# Nanobody variants against a bacterial DUF4303 domain-containing protein

Target, a bacterial DUF4303 domain-containing protein: MDFQVLQLKIEAAARAAFEQVRNKYAGQSFCGYALYSDSDAITVCPAVNSTDHLNKMIAGDPDDAIYYRWSPGEWDHEFEGAECFKDISNLLYNEVMSMQSAERHRDYKEKVYECCVAALESLKKEGFFSDMSESGVLVFTVSDDTNALECDWIARLNRNELAQEFQNWIGG

Starting nanobody, numbered sequentially along the chain: QLQLVESGGGLVQAGGSMRLSCAASGSIATYAMGWHRQAPGKQRELVAAIVGHIEVYDDSVKGRFTISRDNTKNTVYLQMNSLKVEDTAVYYCARSRSFLEEPEYWGQGTQVTVSS

Predicted structure:
């Protein structure tokens, strides 16, 4: 697998997916964009959070405000635009299913996760997310509870104040 | 604790159709969700699993069963068509971190009985 090519494919798909959500919901303010994968690195899926949805969830459950901000599974546009990732996920699935070594699979999935984070970083550097709210967050996550990697990813993708909020929440 | 509750089981004639539902008390979006079944005197076996767009099926059900999910309702479905007597089993919903790991959470199961 050429991971430089994979990163470019993920970047293009992430852009297309968010553009579809922006166009479909042109009147909304957005406060979160995420890519997420699974513990085998066989999928990449997008999620978008609107400011109105975040505020509604917090109003209904104010003690968990940070959970709602950082948890893509709770977001109102979770999985929207995921069709943009269908060919990527098929490629990843076929690579994983052809592997015969747990060590090679572990090394492979770490590289896939890095491609996702690096793709979001690249979009951020070009200003792609500049229309999100000031407290808007960028997230990459997987289905396991690997908090150290998630903290590092969050710190790369977000300004220090937001990253510190996440780290304090996980530590608390 | 996450809870998984299956519904939709019952008695159906061979050749018929049935749809099972599995409601989760929490998010399923980033997880592998699966249906397993256990026939009398047999070991529990995977029937179908889904993560993202990726669906996998046991060979005995390919083309007849379809797994799907609605993440906004935290619900997984199993559409079972062209049912056979051999499909008679208790069907369990399960949540795993991946296709390659043992499920961490199981439902209580729902009985499916296919009569000739």
């Amino acid at each position: 697998m050429d991971f430089q090519v994979l990163q470019l494919k993920i970047e293009a798909a992430a852009r297309a997916a968010f553009e579809q959500v922006r166009n479909k919901y042109a009147g909304q303010s957005f406060c979160g964009y995420a890519l997420y994968s699974d513990s085998d690195a066989i999928t990449v899926c997008p999620a978008v959070n609107s400011t109105d949805h975040l505020n509604k969830m917090i109003a209904g459950d104010p003690d968990d405000a940070i959970y709602y901000r950082w948890s893509p599974g709770e977001w109102d546009h979770e999985f929207e635009g995921a069709e943009c990732f269908k060919d990527i996920s098929n490629l990843l699935y076929n690579e994983v299913m052809s592997m015969q070594s747990a060590e090679r699979h572990r090394d492979y999935k770490e590289k896939v996760y890095e491609c996702c984070v690096a793709a979001l970083e690249s979009l951020k550097k070009e200003g792609f997310f500049s229309d999100m709210s000031e407290s808007g967050v960028l997230v990459f996550t997987v289905s396991d509870d690997t908090n150290a990697l998630e903290c590092d990813w969050i710190a790369r993708l977000n300004r220090n104040e937001l990253a510190q909020e996440f780290q304090n929440w996980i530590g608390g | 604790q996450l809870q998984l509750v299956e519904s939709g089981g019952g008695l159906v004639q061979a050749g018929g159709s049935m749809r099972l539902s599995c409601a989760a008390s929490g998010s399923i979006a980033t997880y592998a969700m699966g249906w397993h079944r256990q026939a009398p005197g047999k070991q529990r076996e995977l029937v179908a699993a889904i993560v993202g767009h990726i669906e996998v099926y046991d060979d005995s059900v390919k083309g007849r069963f379809t797994i799907s999910r609605d993440n906004t309702k935290n619900t997984v479905y199993l559409q079972m068509n062209s049912l056979k007597v051999e499909d008679t089993a208790v069907y369990y919903c399960a949540r795993s971190r991946s296709f390659l790991e043992e499920p961490e959470y199981w439902g209580q199961g729902t009985q499916v009985t296919v009569s000739s």

All structures and binding outcomes here were predicted computationally, and none was measured.

## 1. H53F

The replacement H53F, in the binder's CDR2, left predicted binding about level with the starting design, which remained the reference. Histidine had rested against target F79, A82 and K86 and hydrogen-bonded to the A82 backbone. Phenylalanine gave up that bond but kept the same neighbors and added target E83, suggesting that the bond was dispensable.

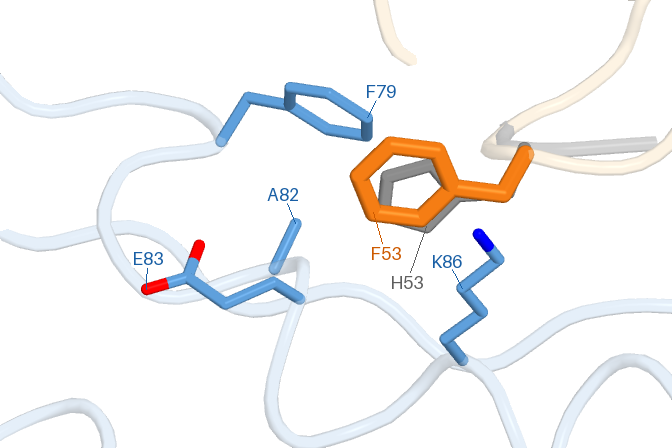
H53F beside target F79, A82, E83 and K86, with the old side chain in gray, the new one in orange and target residues in blue. Each close-up shows one of several predicted models, with close polar atoms joined by dashes; a bond that most other predictions lack is treated as absent in the text.

## 2. T30Q

T30Q, in CDR1, was predicted to improve binding. Like threonine, glutamine contacted target Y36 and S143 and bonded to S143 through its backbone. Its longer side chain also reached the backbone of target V142 with a hydrogen bond, while binder R97 gained contact with target S143 and a salt bridge to D144. Either effect may have contributed, and this mutant became the reference.

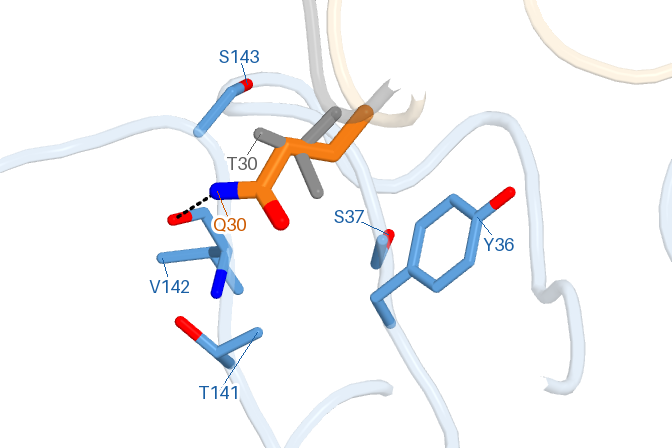
T30Q with target Y36, S37 and T141 to S143.

## 3. H53L

H53L made no appreciable difference to predicted binding, so the reference stood. There, histidine bonded to the backbones of target A82 and E83. Leucine lost those bonds and the E83 contact but still lay against F79, A82 and K86. As with phenylalanine, nonpolar contact appeared to be enough.

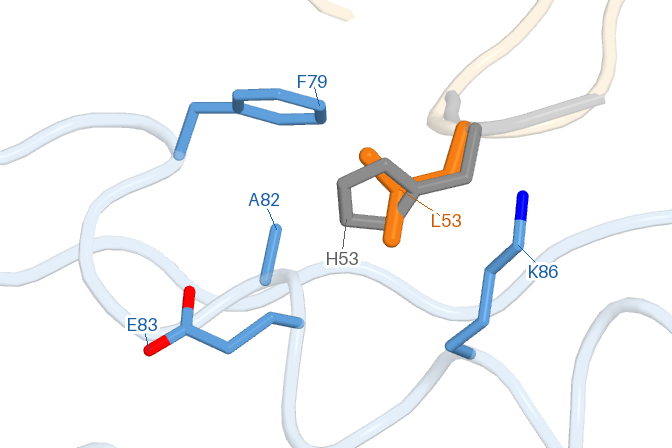
H53L among target F79, A82, E83 and K86.

## 4. H53K

The H53K mutant was predicted to bind more weakly and was set aside. Lysine formed a salt bridge with target E83 but lost histidine's hydrogen bonds and its contact with target K86. Because phenylalanine and leucine had managed without those bonds, a likelier cause was the positive charge near K86, or the loss of a contact that both had preserved.

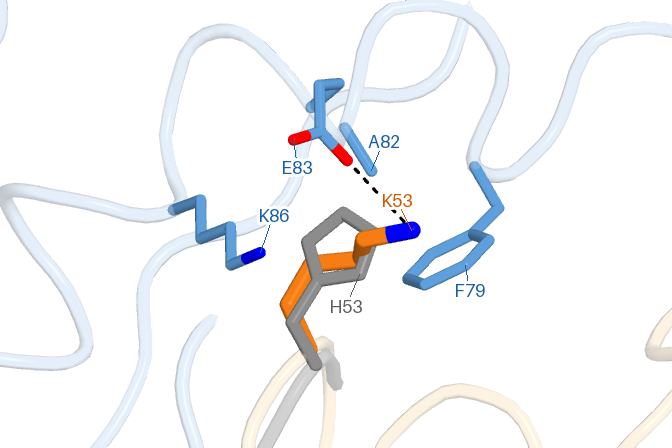
H53K near target E83 and K86, with F79 and A82 also drawn.

## 5. A29F

With A29F in CDR1, the prediction was essentially unchanged, and alanine stayed. Alanine had touched target E78, whereas the phenyl ring also spread over Y36, P72 and G73. There was evidently room for bulk, but covering more surface brought no computed benefit.

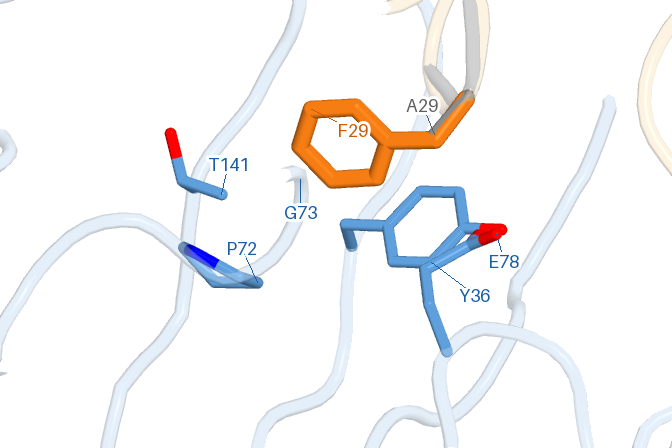
A29F alongside target Y36, P72, G73 and E78.

## 6. Q30E

Q30E was computed to be unfavorable, and glutamine was retained. Glutamate kept the contact with target Y36 and the backbone bond to S143, but lost the V142 hydrogen bond and its close fit against S143. Although similar in shape to glutamine, a charged glutamate cannot donate a hydrogen bond to a backbone carbonyl. Its charge may also have suited this acidic target poorly.

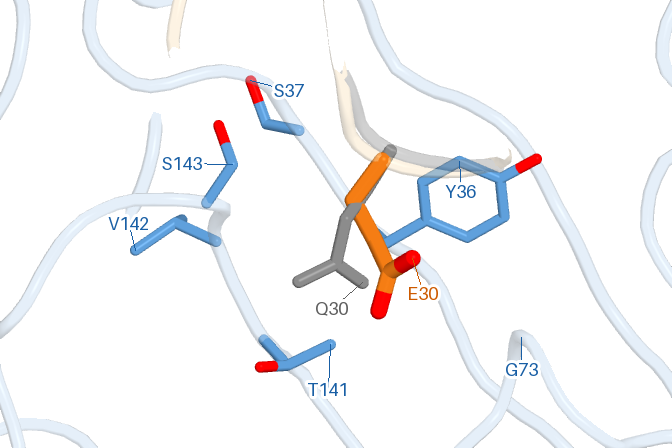
Q30E with target Y36, V142, S143 and their neighbors.

## 7. G52M

G52M, in CDR2, was predicted to impair binding severely and was not kept. Glycine had only grazed target T43, C45 and F79. Methionine pressed against these and reached V44, A82 and F85, but the adjacent binder residues suffered: V51 lost target D38, and H53 lost target F79 and its bond to A82. The side chain probably pushed the loop out of position.

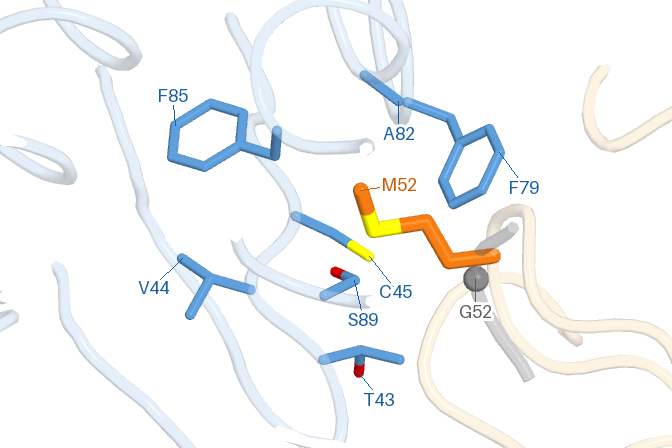
G52M amid target T43, V44, C45, F79, A82 and F85.

## 8. G52V

G52V also came out far behind the reference in the prediction, so glycine remained. Valine made fuller contact with target T43, C45 and F79, yet binder V51 again lost target D38, and H53 lost target F79 and its bond to E83. Similar damage from a flexible side chain and a short, branched one suggested that this position needed glycine's small size or backbone freedom.

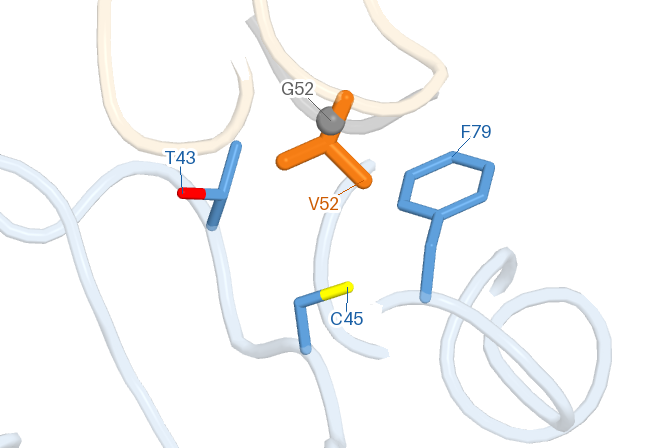
G52V facing target T43, C45 and F79.

## 9. L100I

In CDR3, L100I was computed to be about neutral and was not adopted. Isoleucine preserved leucine's contacts with target D40 and M97 and added I42. The branching of the side chain seemed to matter little.

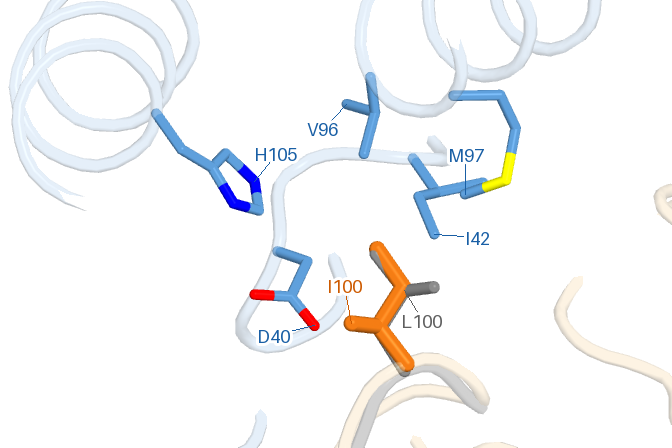
L100I with target D40, I42, V96, M97 and H105.

## 10. L100N

The L100N mutant was predicted to bind about as tightly as the reference, which kept its leucine. Asparagine lost the contact with target M97 but hydrogen-bonded to D40 through both side chain and backbone. The polar gains may have offset the nonpolar loss.

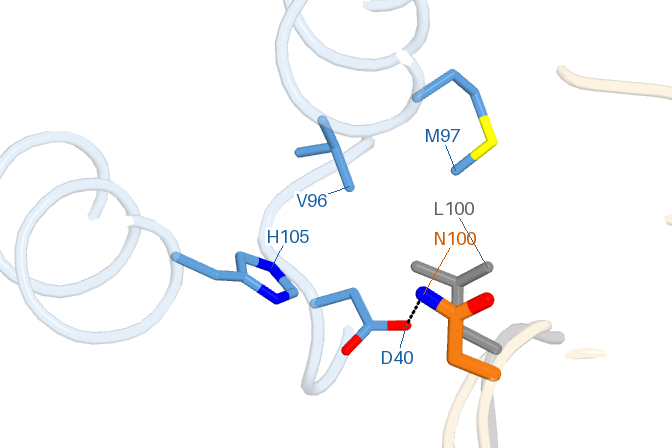
L100N near target D40, V96, M97 and H105.

## 11. S98G

S98G, in CDR3, came out ahead in the prediction. Serine had touched target D40 and hydrogen-bonded to it. Glycine instead made a backbone bond to target S39, and the backbones of binder F99 and L100 gained bonds to D40. Removing the side chain plausibly let the main chain settle against this target loop. The new reference carried T30Q and S98G.

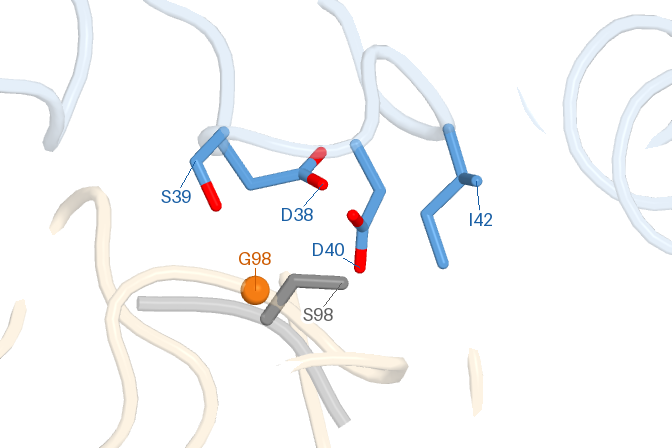
S98G beside target D38, S39, D40 and I42.

## 12. Y31I

Weaker binding was predicted for Y31I, in CDR1, and tyrosine was kept. The aromatic side chain had leaned on target S143, which isoleucine hardly reached. Binder Q30 also lost its close contact with S143, and A29 lost target Y36. Tyrosine may therefore have helped position the surrounding loop as well as touching the target itself.

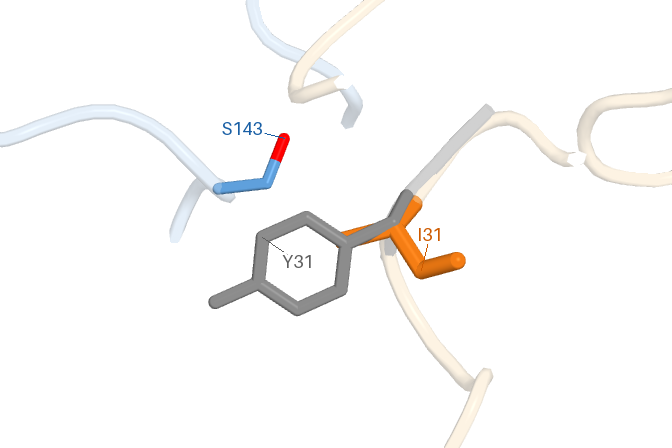
Y31I next to target S143.

## 13. F99L

The CDR3 replacement F99L was computed to be favorable. Leucine kept the backbone bond to target D40 and the contact with I42, while exchanging M97 for Y93. A smaller aliphatic side chain may have fitted better between I42 and Y93, although the contacts alone did not establish why. F99L joined T30Q and S98G in the reference.

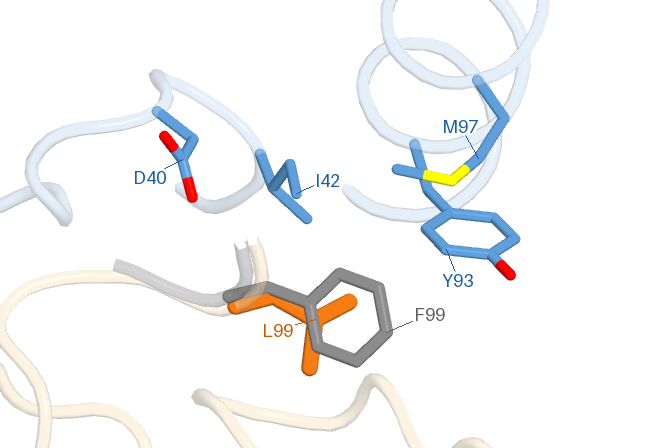
F99L among target D40, I42, Y93 and M97.

## 14. L100H

L100H was predicted to impair binding and was dropped. Histidine reproduced leucine's contacts with target D40 and M97, including the backbone bond to D40. The only loss lay elsewhere, between binder I54 and target N90, so the contacts offered no clear explanation.

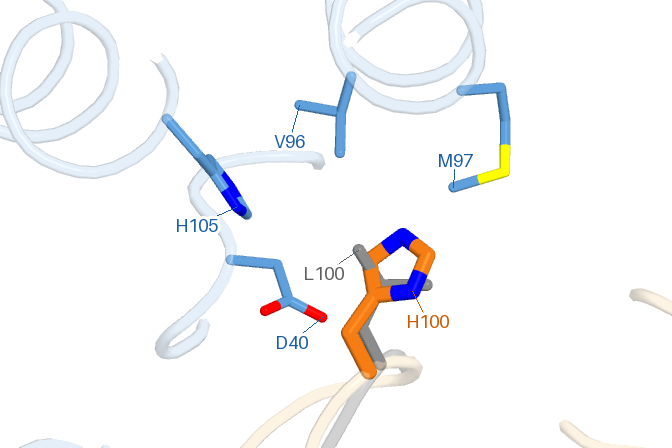
L100H with target D40, V96, M97 and H105.

## 15. A29S

A29S came out roughly even in the prediction, leaving the reference unchanged. Serine kept alanine's contact with target E78, added a hydrogen bond to it and touched Y36. As with A29F, extra interactions at this CDR1 position counted for little.

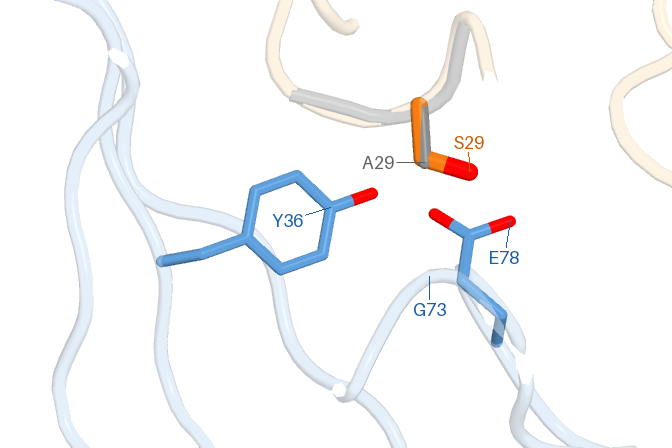
A29S near target Y36, G73 and E78.

## 16. V51Y

The CDR2 mutant V51Y was predicted to bind far more weakly and was not carried forward. Valine had sat against target D38 and T43. Tyrosine kept both, reached Y36 and bonded to the backbones of S37 and D38. However, binder Q30, N71 and L99 lost close contact with target S143, E78 and Y93, respectively. Such scattered losses suggested that the large ring had shifted how the whole nanobody sat.

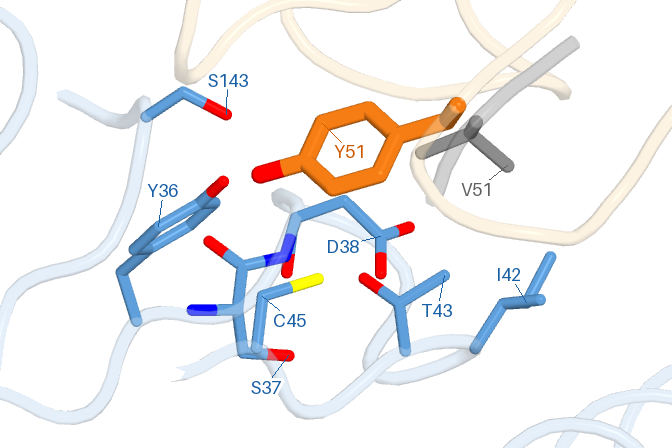
V51Y surrounded by target Y36, S37, D38, T43 and nearby residues.

## The best design and what the target favors

The best design combined T30Q, S98G and F99L. It was predicted to bind far more tightly than the start, and its interface was modelled with confidence.

Final sequence: QLQLVESGGGLVQAGGSMRLSCAASGSIAQYAMGWHRQAPGKQRELVAAIVGHIEVYDDSVKGRFTISRDNTKNTVYLQMNSLKVEDTAVYYCARSRGLLEEPEYWGQGTQVTVSS

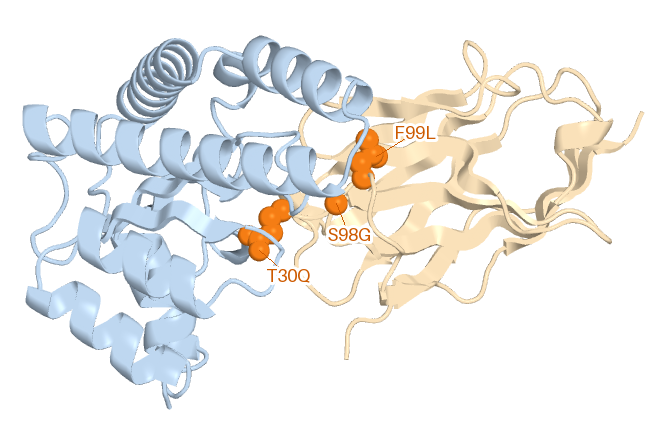
The final complex, with the target in pale blue, the binder in pale orange and the replacements T30Q, S98G and F99L as orange spheres.

In CDR1, the predictions favored glutamine at binder position 30, against target Y36 and S143, and tyrosine at 31, beside S143. Glutamine's bond to target V142 was absent from the final model, so its importance remained uncertain. Position 29 accepted alanine, serine or phenylalanine next to target E78, which also hydrogen-bonded to binder framework residue N71.

In CDR2, they favored a compact valine at 51 and glycine at 52, close to target T43. Histidine, phenylalanine or leucine served at 53, against target F79, A82 and K86. Binder I54 and V56 supplied nonpolar contact with target Y93 but, like N71, were never varied.

In CDR3, they favored glycine at 98 and leucine at 99, with backbone bonds to target S39 and D40 and nonpolar contact with I42 and Y93. Binder R97, also never varied, formed salt bridges with target D144 and D145. Leucine suited position 100, where isoleucine and asparagine had been comparable before the neighboring residues changed.

The predictions argued against glutamate at binder position 30, isoleucine at 31, lysine at 53 and histidine at 100. They weighed most heavily against added bulk at 51 or 52, where new local contacts came at the expense of existing ones.